User: How does a nanobody grip a surface that mixes acidic helical side chains, greasy patches and the exposed edge of a strand? The target is a prefoldin subunit from Theileria, possibly just one domain of it.

Target: MTSVDAMKATMKRLEKERVTLLGQMEDVSQDSSEHRLVLKNLSKLPSDRKCYRIIGGVAVERTVEEVMPSLASHADMLDQLREKLKGHLDTLNTEINKLGESLQNTIKQQQSSN

Starting nanobody: QVQLQESGGGLVQAGGSLRLSCAASGSSVNSGQLTWYRQAPGKQREWVATMYRGVWLFYASSVEGRFTLSRDNAKNTVYLQMNSLKPEDTAVYYCNLYRGFSDYWGQGTQVTVSS

Predicted complex (target, then binder):
Amino acid sequence: MTSVDAMKATMKRLEKERVTLLGQMEDVSQDSSEHRLVLKNLSKLPSDRKCYRIIGGVAVERTVEEVMPSLASHADMLDQLREKLKGHLDTLNTEINKLGESLQNTIKQQQSSN
Amino acid sequence: QVQLQESGGGLVQAGGSLRLSCAASGSSVNSGQLTWYRQAPGKQREWVATMYRGVWLFYASSVEGRFTLSRDNAKNTVYLQMNSLKPEDTAVYYCNLYRGFSDYWGQGTQVTVSS
């Protein structure tokens, strides 16, 4: 296996990891956005407004003030996860760019030697 | 692609009942926010009720106690049971699913409540 072949194999693995990571970030962003929209709508309602949660197939009565902290906490956790994934993506993009430069330089050296 | 289809509208006398259906394809009705809106001629669209992630149910004050959300997962359908209907409930009722940064709308179903 040549040095170029090894770098190409590594690049393919890193690009696959990037695709997976982008998918995870998109899923987390969608979930966070949906929670934030529900929270925005609930904030316009009286705190004692009846709402319901289905538990074991049964609708259990709640109030807005009982539901909002749970949804807000989950939305915050999703935002924190998104920030961690973005940090990982930034690191991965840097690795991909550095490997891409090394690969191109190695190919140029091989072409100049011939 | 996500598609929604409402059904169950019609003409009913005040005090009567109707059940609206919102059947989905291309996405689960439980995957985001499934919301019923209504719009009367010359008025702004009004929020009626929301089922969030199939487990949280919220209602506008104008319908609380009279309208009930339910679902049938096998049919991928959400229902709006409307009881004790009033002339002011007359409107086109729309089903909306918000997920994946996108809103998906049905064509609407007319509900007319006569006095």

Reply: Each feature calls for different chemistry, and any polar group that gets buried must make up for the water it loses. All structures and binding outcomes here are computed, not measured. Numbering runs sequentially along each chain, not by an antibody scheme.

In the starting model, the nanobody's CDR2 pairs backbone to backbone with the target strand bearing Tyr52 and Ile54. CDR1, CDR3 and several CDR2 side chains meet the target helix spanning Glu26 to Leu42. Each mutant is compared with the reference, the best design up to that point.

User: Does F101Y tend to improve or spoil binding?

Reply: It is predicted to improve it. In CDR3, Phe101 lies against the target's Glu26, Ser29, Gln30 and Ser33. Tyrosine keeps the Gln30 and Ser33 contacts and hydrogen-bonds to the Ser29 backbone, so a hydroxyl plausibly suits this polar stretch. This mutant becomes the reference.

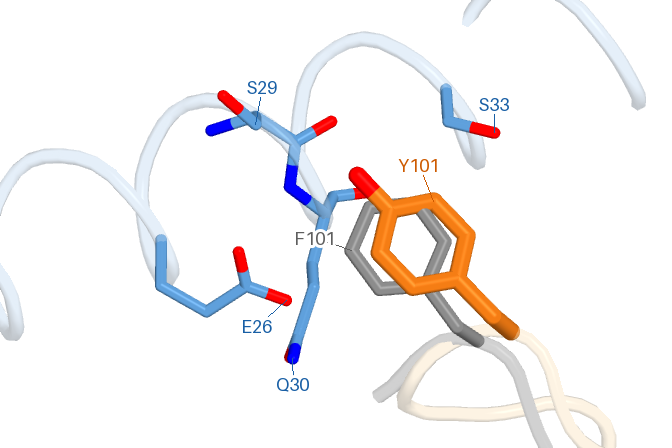
F101Y near target Glu26, Ser29, Gln30 and Ser33, with the old side chain gray, the new one orange and target residues blue. Dashes in these pictures mark polar contacts in a single prediction; only those that persist from model to model count as bonds in the text.

User: Does Q33L/Y52F improve complementarity at the interface?

Reply: Yes, predicted binding improves. In CDR1, Gln33 touches target Val38, whereas leucine also reaches Glu34 and Leu37. In CDR2, Phe52 keeps the tyrosine's packing against target Glu34, His35 and Val38 but gives up its hydrogen bonds to His35. Nonpolar groups may fit better around Val38, though this mutant cannot apportion the credit. Both edits carry forward.

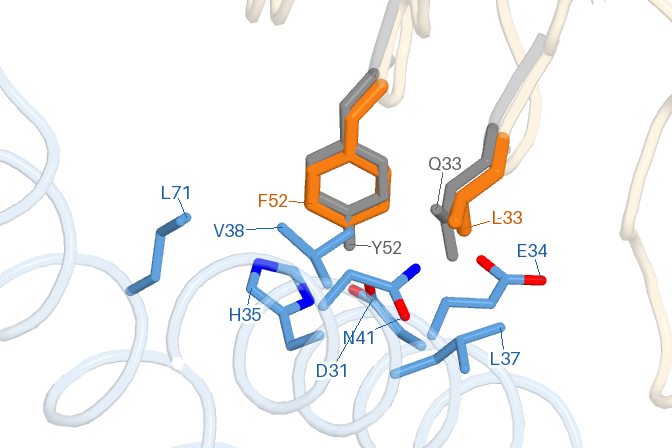
Q33L/Y52F with target Glu34, His35, Leu37 and Val38.

User: Consider R53K/V55I/W56Y. Does it raise, lower or preserve binding?

Reply: It raises predicted binding. All three sit in CDR2. Lys53 retains the salt bridges to target Asp31 and Glu34 and adds contact with His35. Ile55 keeps the backbone bond to target Ile54, and Tyr56, like tryptophan, rests on target Arg53, Val67 and Leu71. The binder's Gly100 also regains a backbone bond to Glu34. No single edit can claim the gain, and all three join the reference.

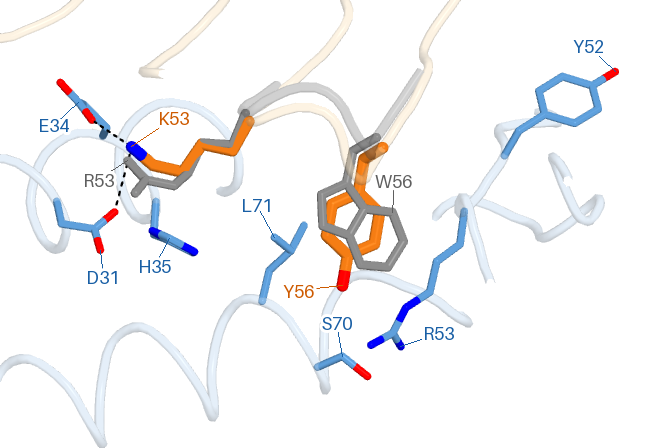
R53K and W56Y with target Asp31, Glu34, His35, Arg53 and Leu71.

User: Is K53G/R99V/Y101F likely to help or harm?

Reply: It is predicted to harm binding severely. No reliable bound arrangement emerges, so new contacts cannot be read. The binder loses Lys53's salt bridges, Tyr101's hydroxyl and CDR3's Arg99, which only grazes target Glu34. Removing two positive charges beside an acidic patch is a plausible cause.

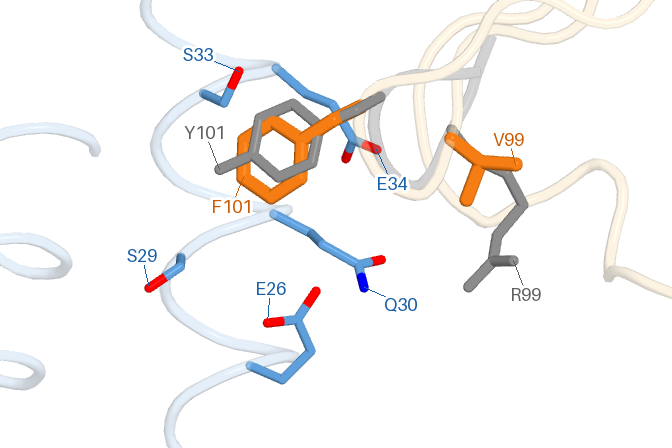
R99V and Y101F near target Gln30, Ser33 and Glu34.

User: Does K53H/G54T make a better fit?

Reply: No, computed binding worsens greatly. His53, shorter and mostly neutral, replaces the salt bridges with a hydrogen bond to target Glu34. Next door in CDR2, Thr54 only brushes target Ile54, as glycine does. Lost charge may be responsible, but threonine could also strain the loop.

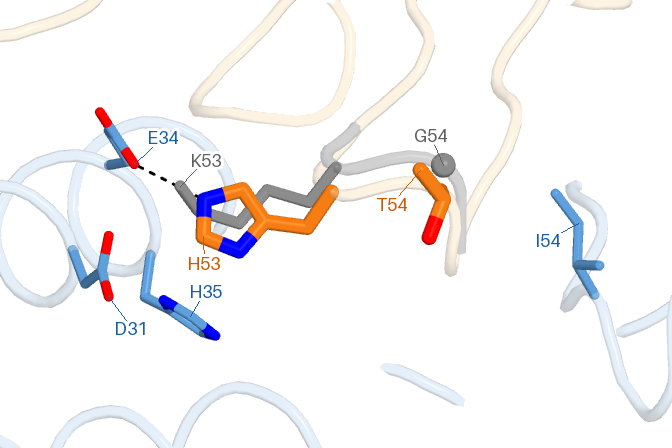
K53H/G54T with target Asp31, Glu34, His35 and Ile54.

User: Consider F58L. Does binding rise, fall or hold?

Reply: It falls sharply in the prediction. CDR2's Phe58 bridges the target's helix and strand, touching Val38, Leu42 and Cys51. Leucine no longer reaches Val38, suggesting that this hydrophobic patch needs the ring's full span.

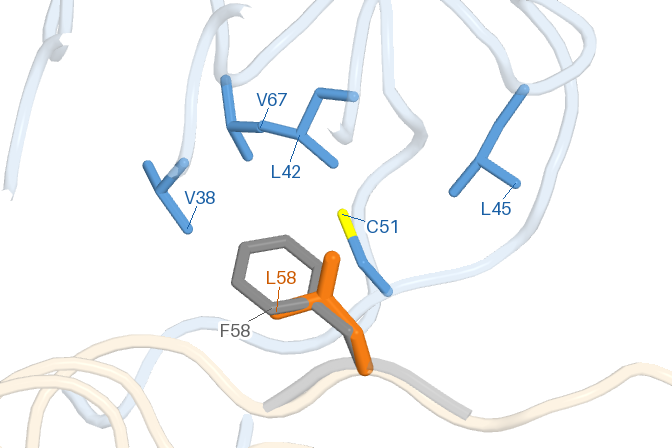
F58L with target Val38, Leu42 and Cys51.

User: Does F52Y tend to improve or spoil things?

Reply: It badly spoils predicted binding. Tyrosine keeps the ring's contacts with target Glu34, His35, Val38 and Leu71 and restores the hydrogen bonds to His35, so the contacts alone do not explain the drop. Perhaps burying the hydroxyl costs more than those bonds repay.

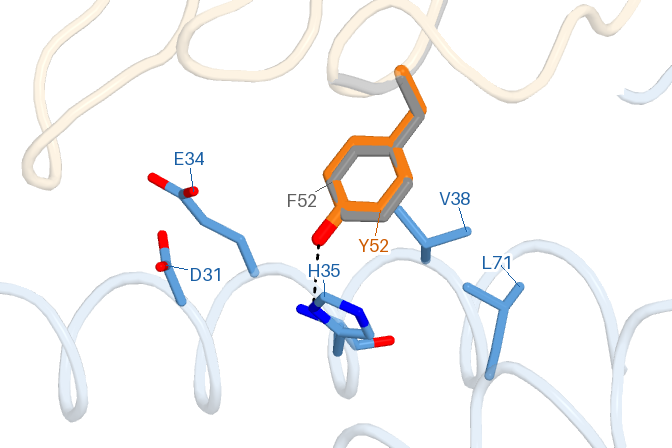
F52Y with target Glu34, His35, Val38 and Leu71.

User: Does F58Y/G100L improve complementarity?

Reply: No, modelled binding is much worse. Tyr58 loses target Cys51, and the binder's framework Glu64 loses its hydrogen bond to target Tyr52. In CDR3, Leu100 keeps the backbone bond to target Glu34 and adds contact with Gln30. A hydroxyl may suit the greasy patch poorly, or the loop may need glycine's flexibility.

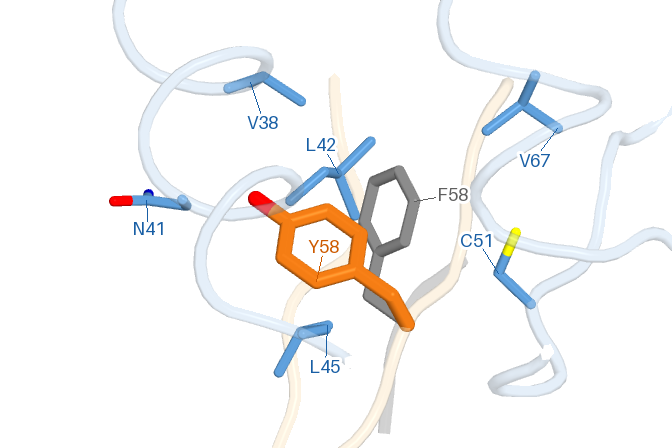
F58Y with target Val38, Leu42 and Cys51.

User: Take K53R/Y101F. Does it raise, lower or preserve binding?

Reply: It lowers predicted binding. Arg53 keeps the salt bridges but loses contact with target His35, Phe101 lies along target Ser29, Gln30 and Ser33, and the binder's Gly100 loses its bond to Glu34. Both edits restore starting residues, and either could be responsible.

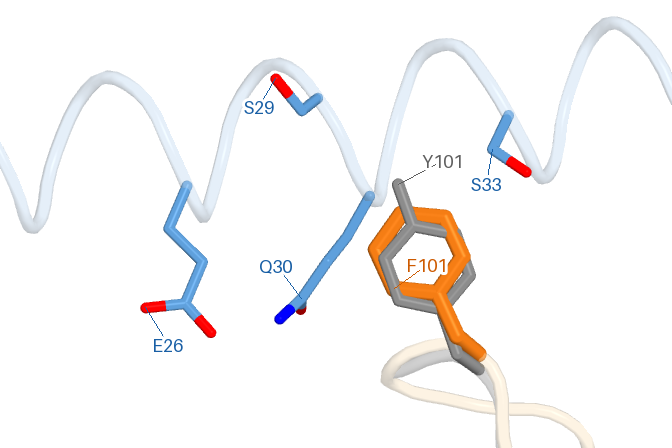
Y101F with target Ser29, Gln30 and Ser33.

User: Would L33I/F52L/I55V tend to help or hurt?

Reply: It is expected to hurt. Ile33 gains contact with target Leu37, and Val55 keeps the strand pairing. Leu52 holds target Val38 and Leu71 but loses Glu34 and His35. That reduced coverage is a likely cause, though it is not isolated.

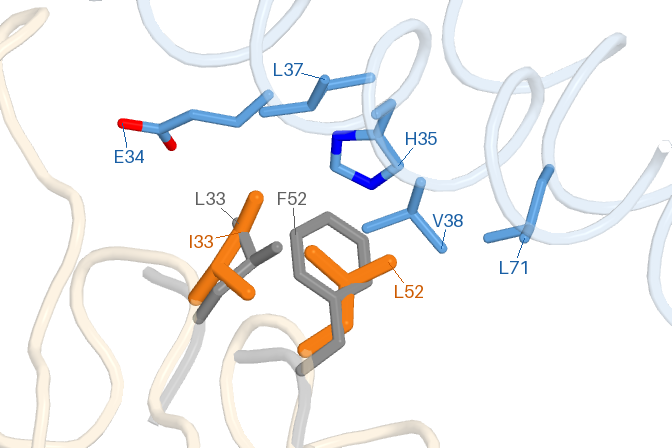
L33I and F52L with target Glu34, His35, Leu37, Val38 and Leu71.

User: Does Y98H improve the fit?

Reply: No, predicted binding is essentially unchanged. CDR3's Tyr98 touches target Glu34 and Leu37, while histidine keeps only Leu37. The ring's contact with Glu34 seems dispensable. The reference retains tyrosine.

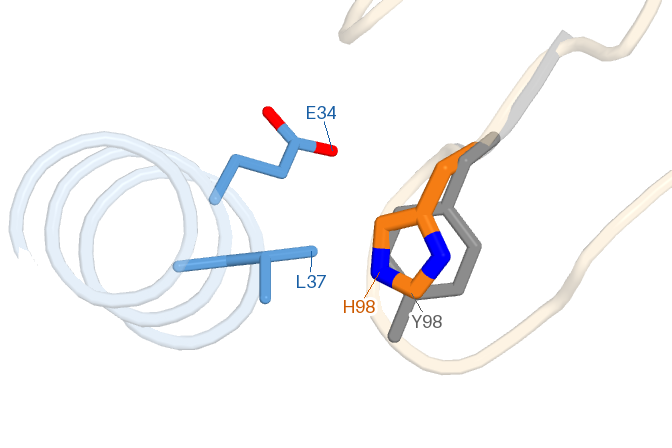
Y98H with target Glu34 and Leu37.

User: Consider F52P/I55V/Y56F. Does binding go up, go down or stay level?

Reply: It goes far down in the prediction, and no convincing complex forms. Proline removes the binder's ring over target Val38 and may distort CDR2's backbone. The other edits trim only a methyl and a hydroxyl, so proline is the leading suspect.

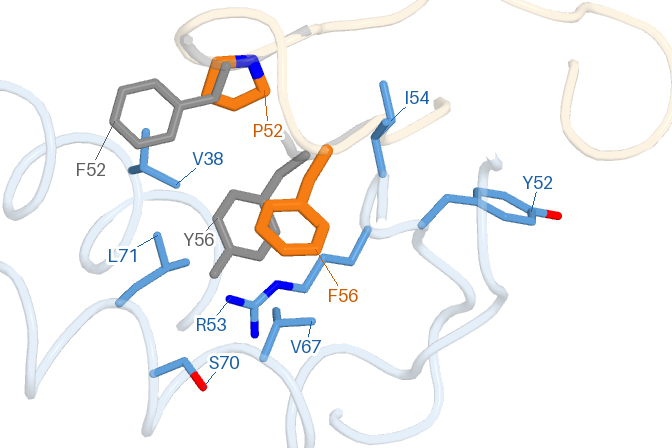
F52P and Y56F, overlaid on the reference pose, with target Val38, Arg53, Val67 and Leu71.

User: Does Y56Q/Y59E tend to improve or spoil binding?

Reply: It is predicted to spoil it badly, leaving the placement uncertain. In the reference, Tyr56 covers target Arg53, Val67 and Leu71, while CDR2's Tyr59 leans on target Tyr52 and bonds through its backbone to Arg49. Flexible polar side chains probably cannot replace that aromatic packing.

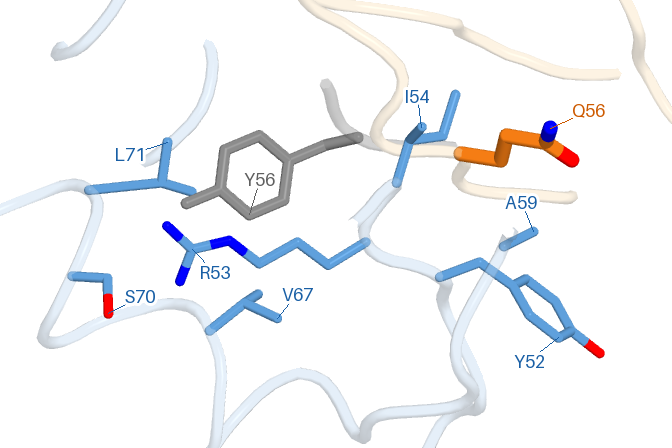
Y56Q, overlaid on the reference pose, with target Arg53, Val67 and Leu71.

User: Does K53I/L57M improve complementarity?

Reply: No, computed binding worsens drastically, with no dependable docking. Isoleucine cannot form Lys53's salt bridges. CDR2's Leu57 pairs with the backbone of target Tyr52 and nestles against Tyr52 and Ile54, where a floppier methionine might fit less well. Either edit could contribute.

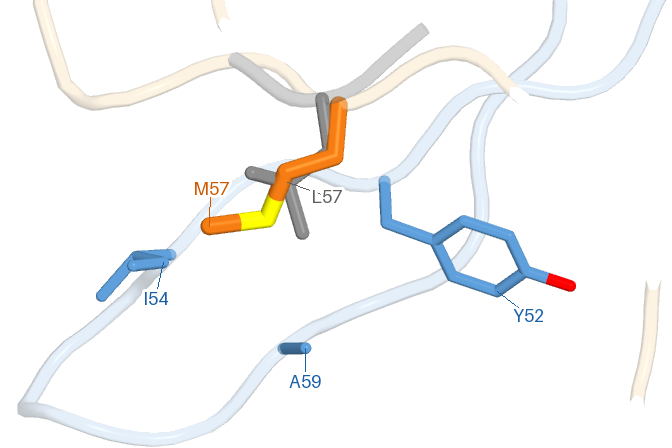
L57M with target Tyr52, Ile54 and Ala59.

User: Consider I55W. Does it raise, lower or preserve binding?

Reply: It roughly preserves predicted binding. Tryptophan keeps the backbone bond to target Ile54 and adds contacts with His35 and His74, to no clear benefit. This position seems to work mainly through its backbone, and isoleucine stays.

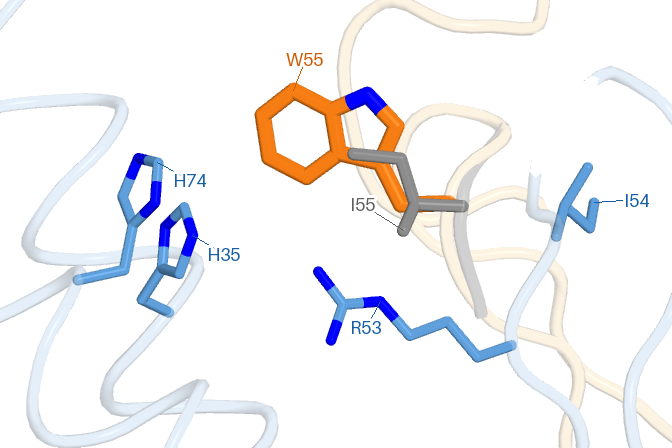
I55W with target His35, Ile54 and His74.

User: Is K53G/Y101T likely to improve or spoil binding?

Reply: It weakens predicted binding. Neither new residue holds a lasting contact, so Lys53's salt bridges and Tyr101's packing disappear. However, the binder's Arg99 takes over the salt bridges to target Asp31 and Glu34. That may explain why the loss is milder than with K53G/R99V/Y101F, which removes this arginine.

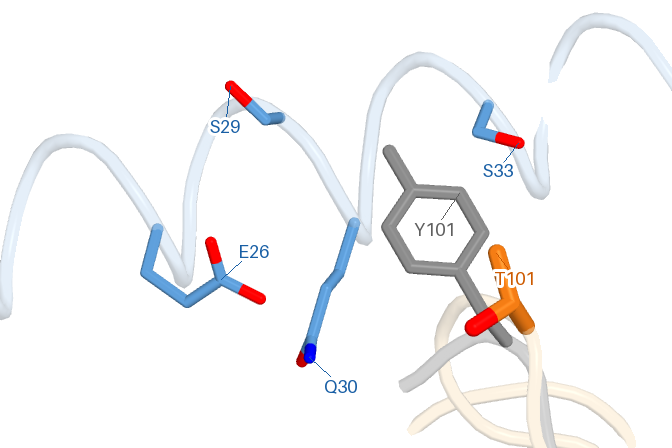
Y101T near target Ser29, Gln30 and Ser33.

User: Does F52L/R99H make a better interface?

Reply: No, modelled binding is far worse. Leu52 touches only target Val38, losing Glu34, His35 and Leu71. His99 hydrogen-bonds to Glu34, but the binder's Leu33 and Gly100 lose their contacts with it. The missing ring is again a suspect, as is the reduced positive charge.

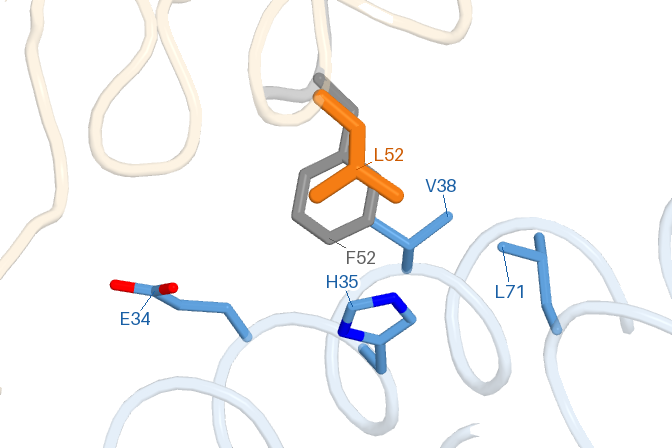
F52L with target Glu34, His35, Val38 and Leu71.

User: Take G32A. Does binding rise, fall or hold?

Reply: It holds about level in the prediction. CDR1's Gly32 merely skims target Glu34, and alanine makes no persistent contact. Nearby contacts slip, including the binder's Gly100 bond to Glu34, apparently at little cost. Glycine stays.

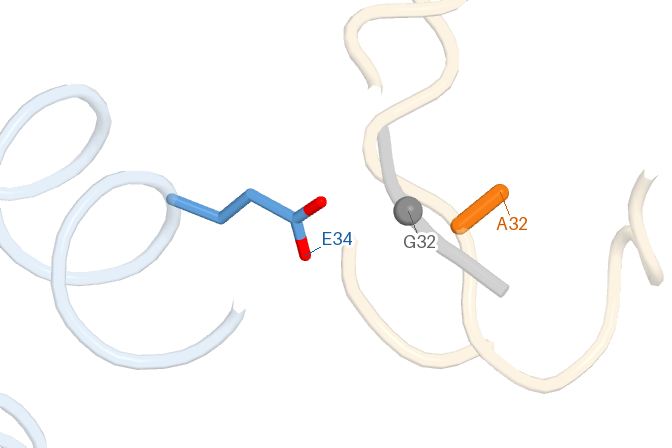
G32A near target Glu34.

User: Does Y56V/R99E tend to help or harm?

Reply: It is predicted to do serious harm, and the binder finds no trustworthy position. Valine is probably too short to span target Arg53, Val67 and Leu71, while Glu99 puts negative charge near target Glu34. Their effects cannot be separated.

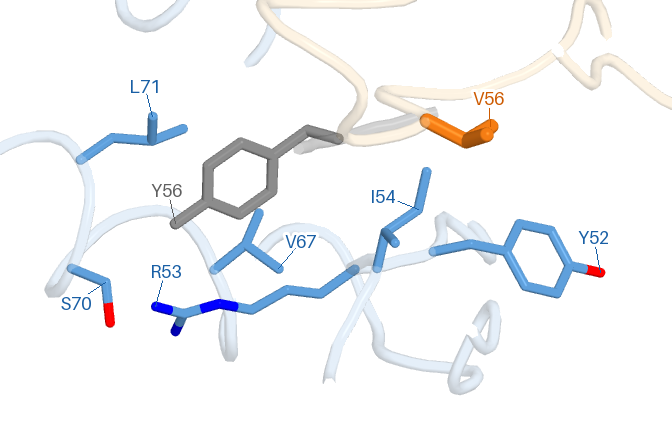
Y56V, overlaid on the reference pose, with target Arg53, Val67 and Leu71.

User: Which design comes out best overall?

Reply: The one carrying Q33L/Y52F/R53K/V55I/W56Y/F101Y. Its interface is confidently modelled, and its predicted binding is far better than the starting nanobody's.

Final nanobody: QVQLQESGGGLVQAGGSLRLSCAASGSSVNSGLLTWYRQAPGKQREWVATMFKGIYLFYASSVEGRFTLSRDNAKNTVYLQMNSLKPEDTAVYYCNLYRGYSDYWGQGTQVTVSS

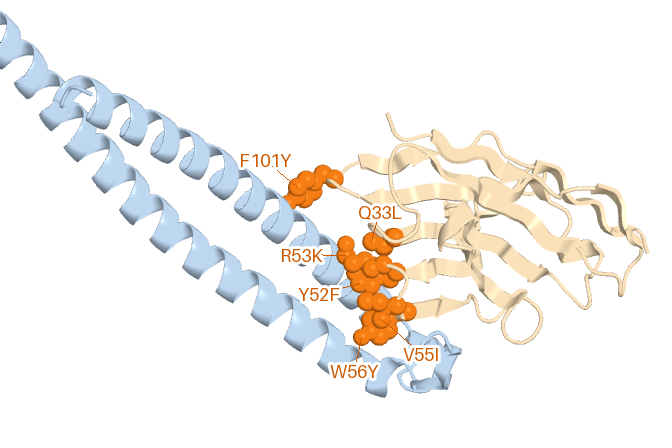
The final complex, with the target pale blue, the binder pale orange and side chains that differ from the start as orange spheres.

User: What does this target want from a binder?

Reply: The predictions most clearly favor phenylalanine at binder positions 52 and 58, both against target Val38, where even Tyr52 or Leu58 in the binder is costly. They also favor tyrosine at 101, along the polar stretch of helix.

On evidence from combined edits, they favor a positive side chain at 53, lysine in the best design, facing target Asp31 and Glu34, with Arg99 nearby. They also lean toward leucine at 33 and an aromatic ring at 56, over target Val67 and Leu71. Binder residues 55, 57 and 59 supply the backbone bonds along the target's strand edge, while positions 32, 55 and 98 tolerate the single substitutions tried.

The models argue against shrinking the CDR2 rings, adding hydroxyls to the two phenylalanines, or removing positive charge near the acidic patch. Extra contacts or hydrogen bonds do not by themselves bring better predicted binding.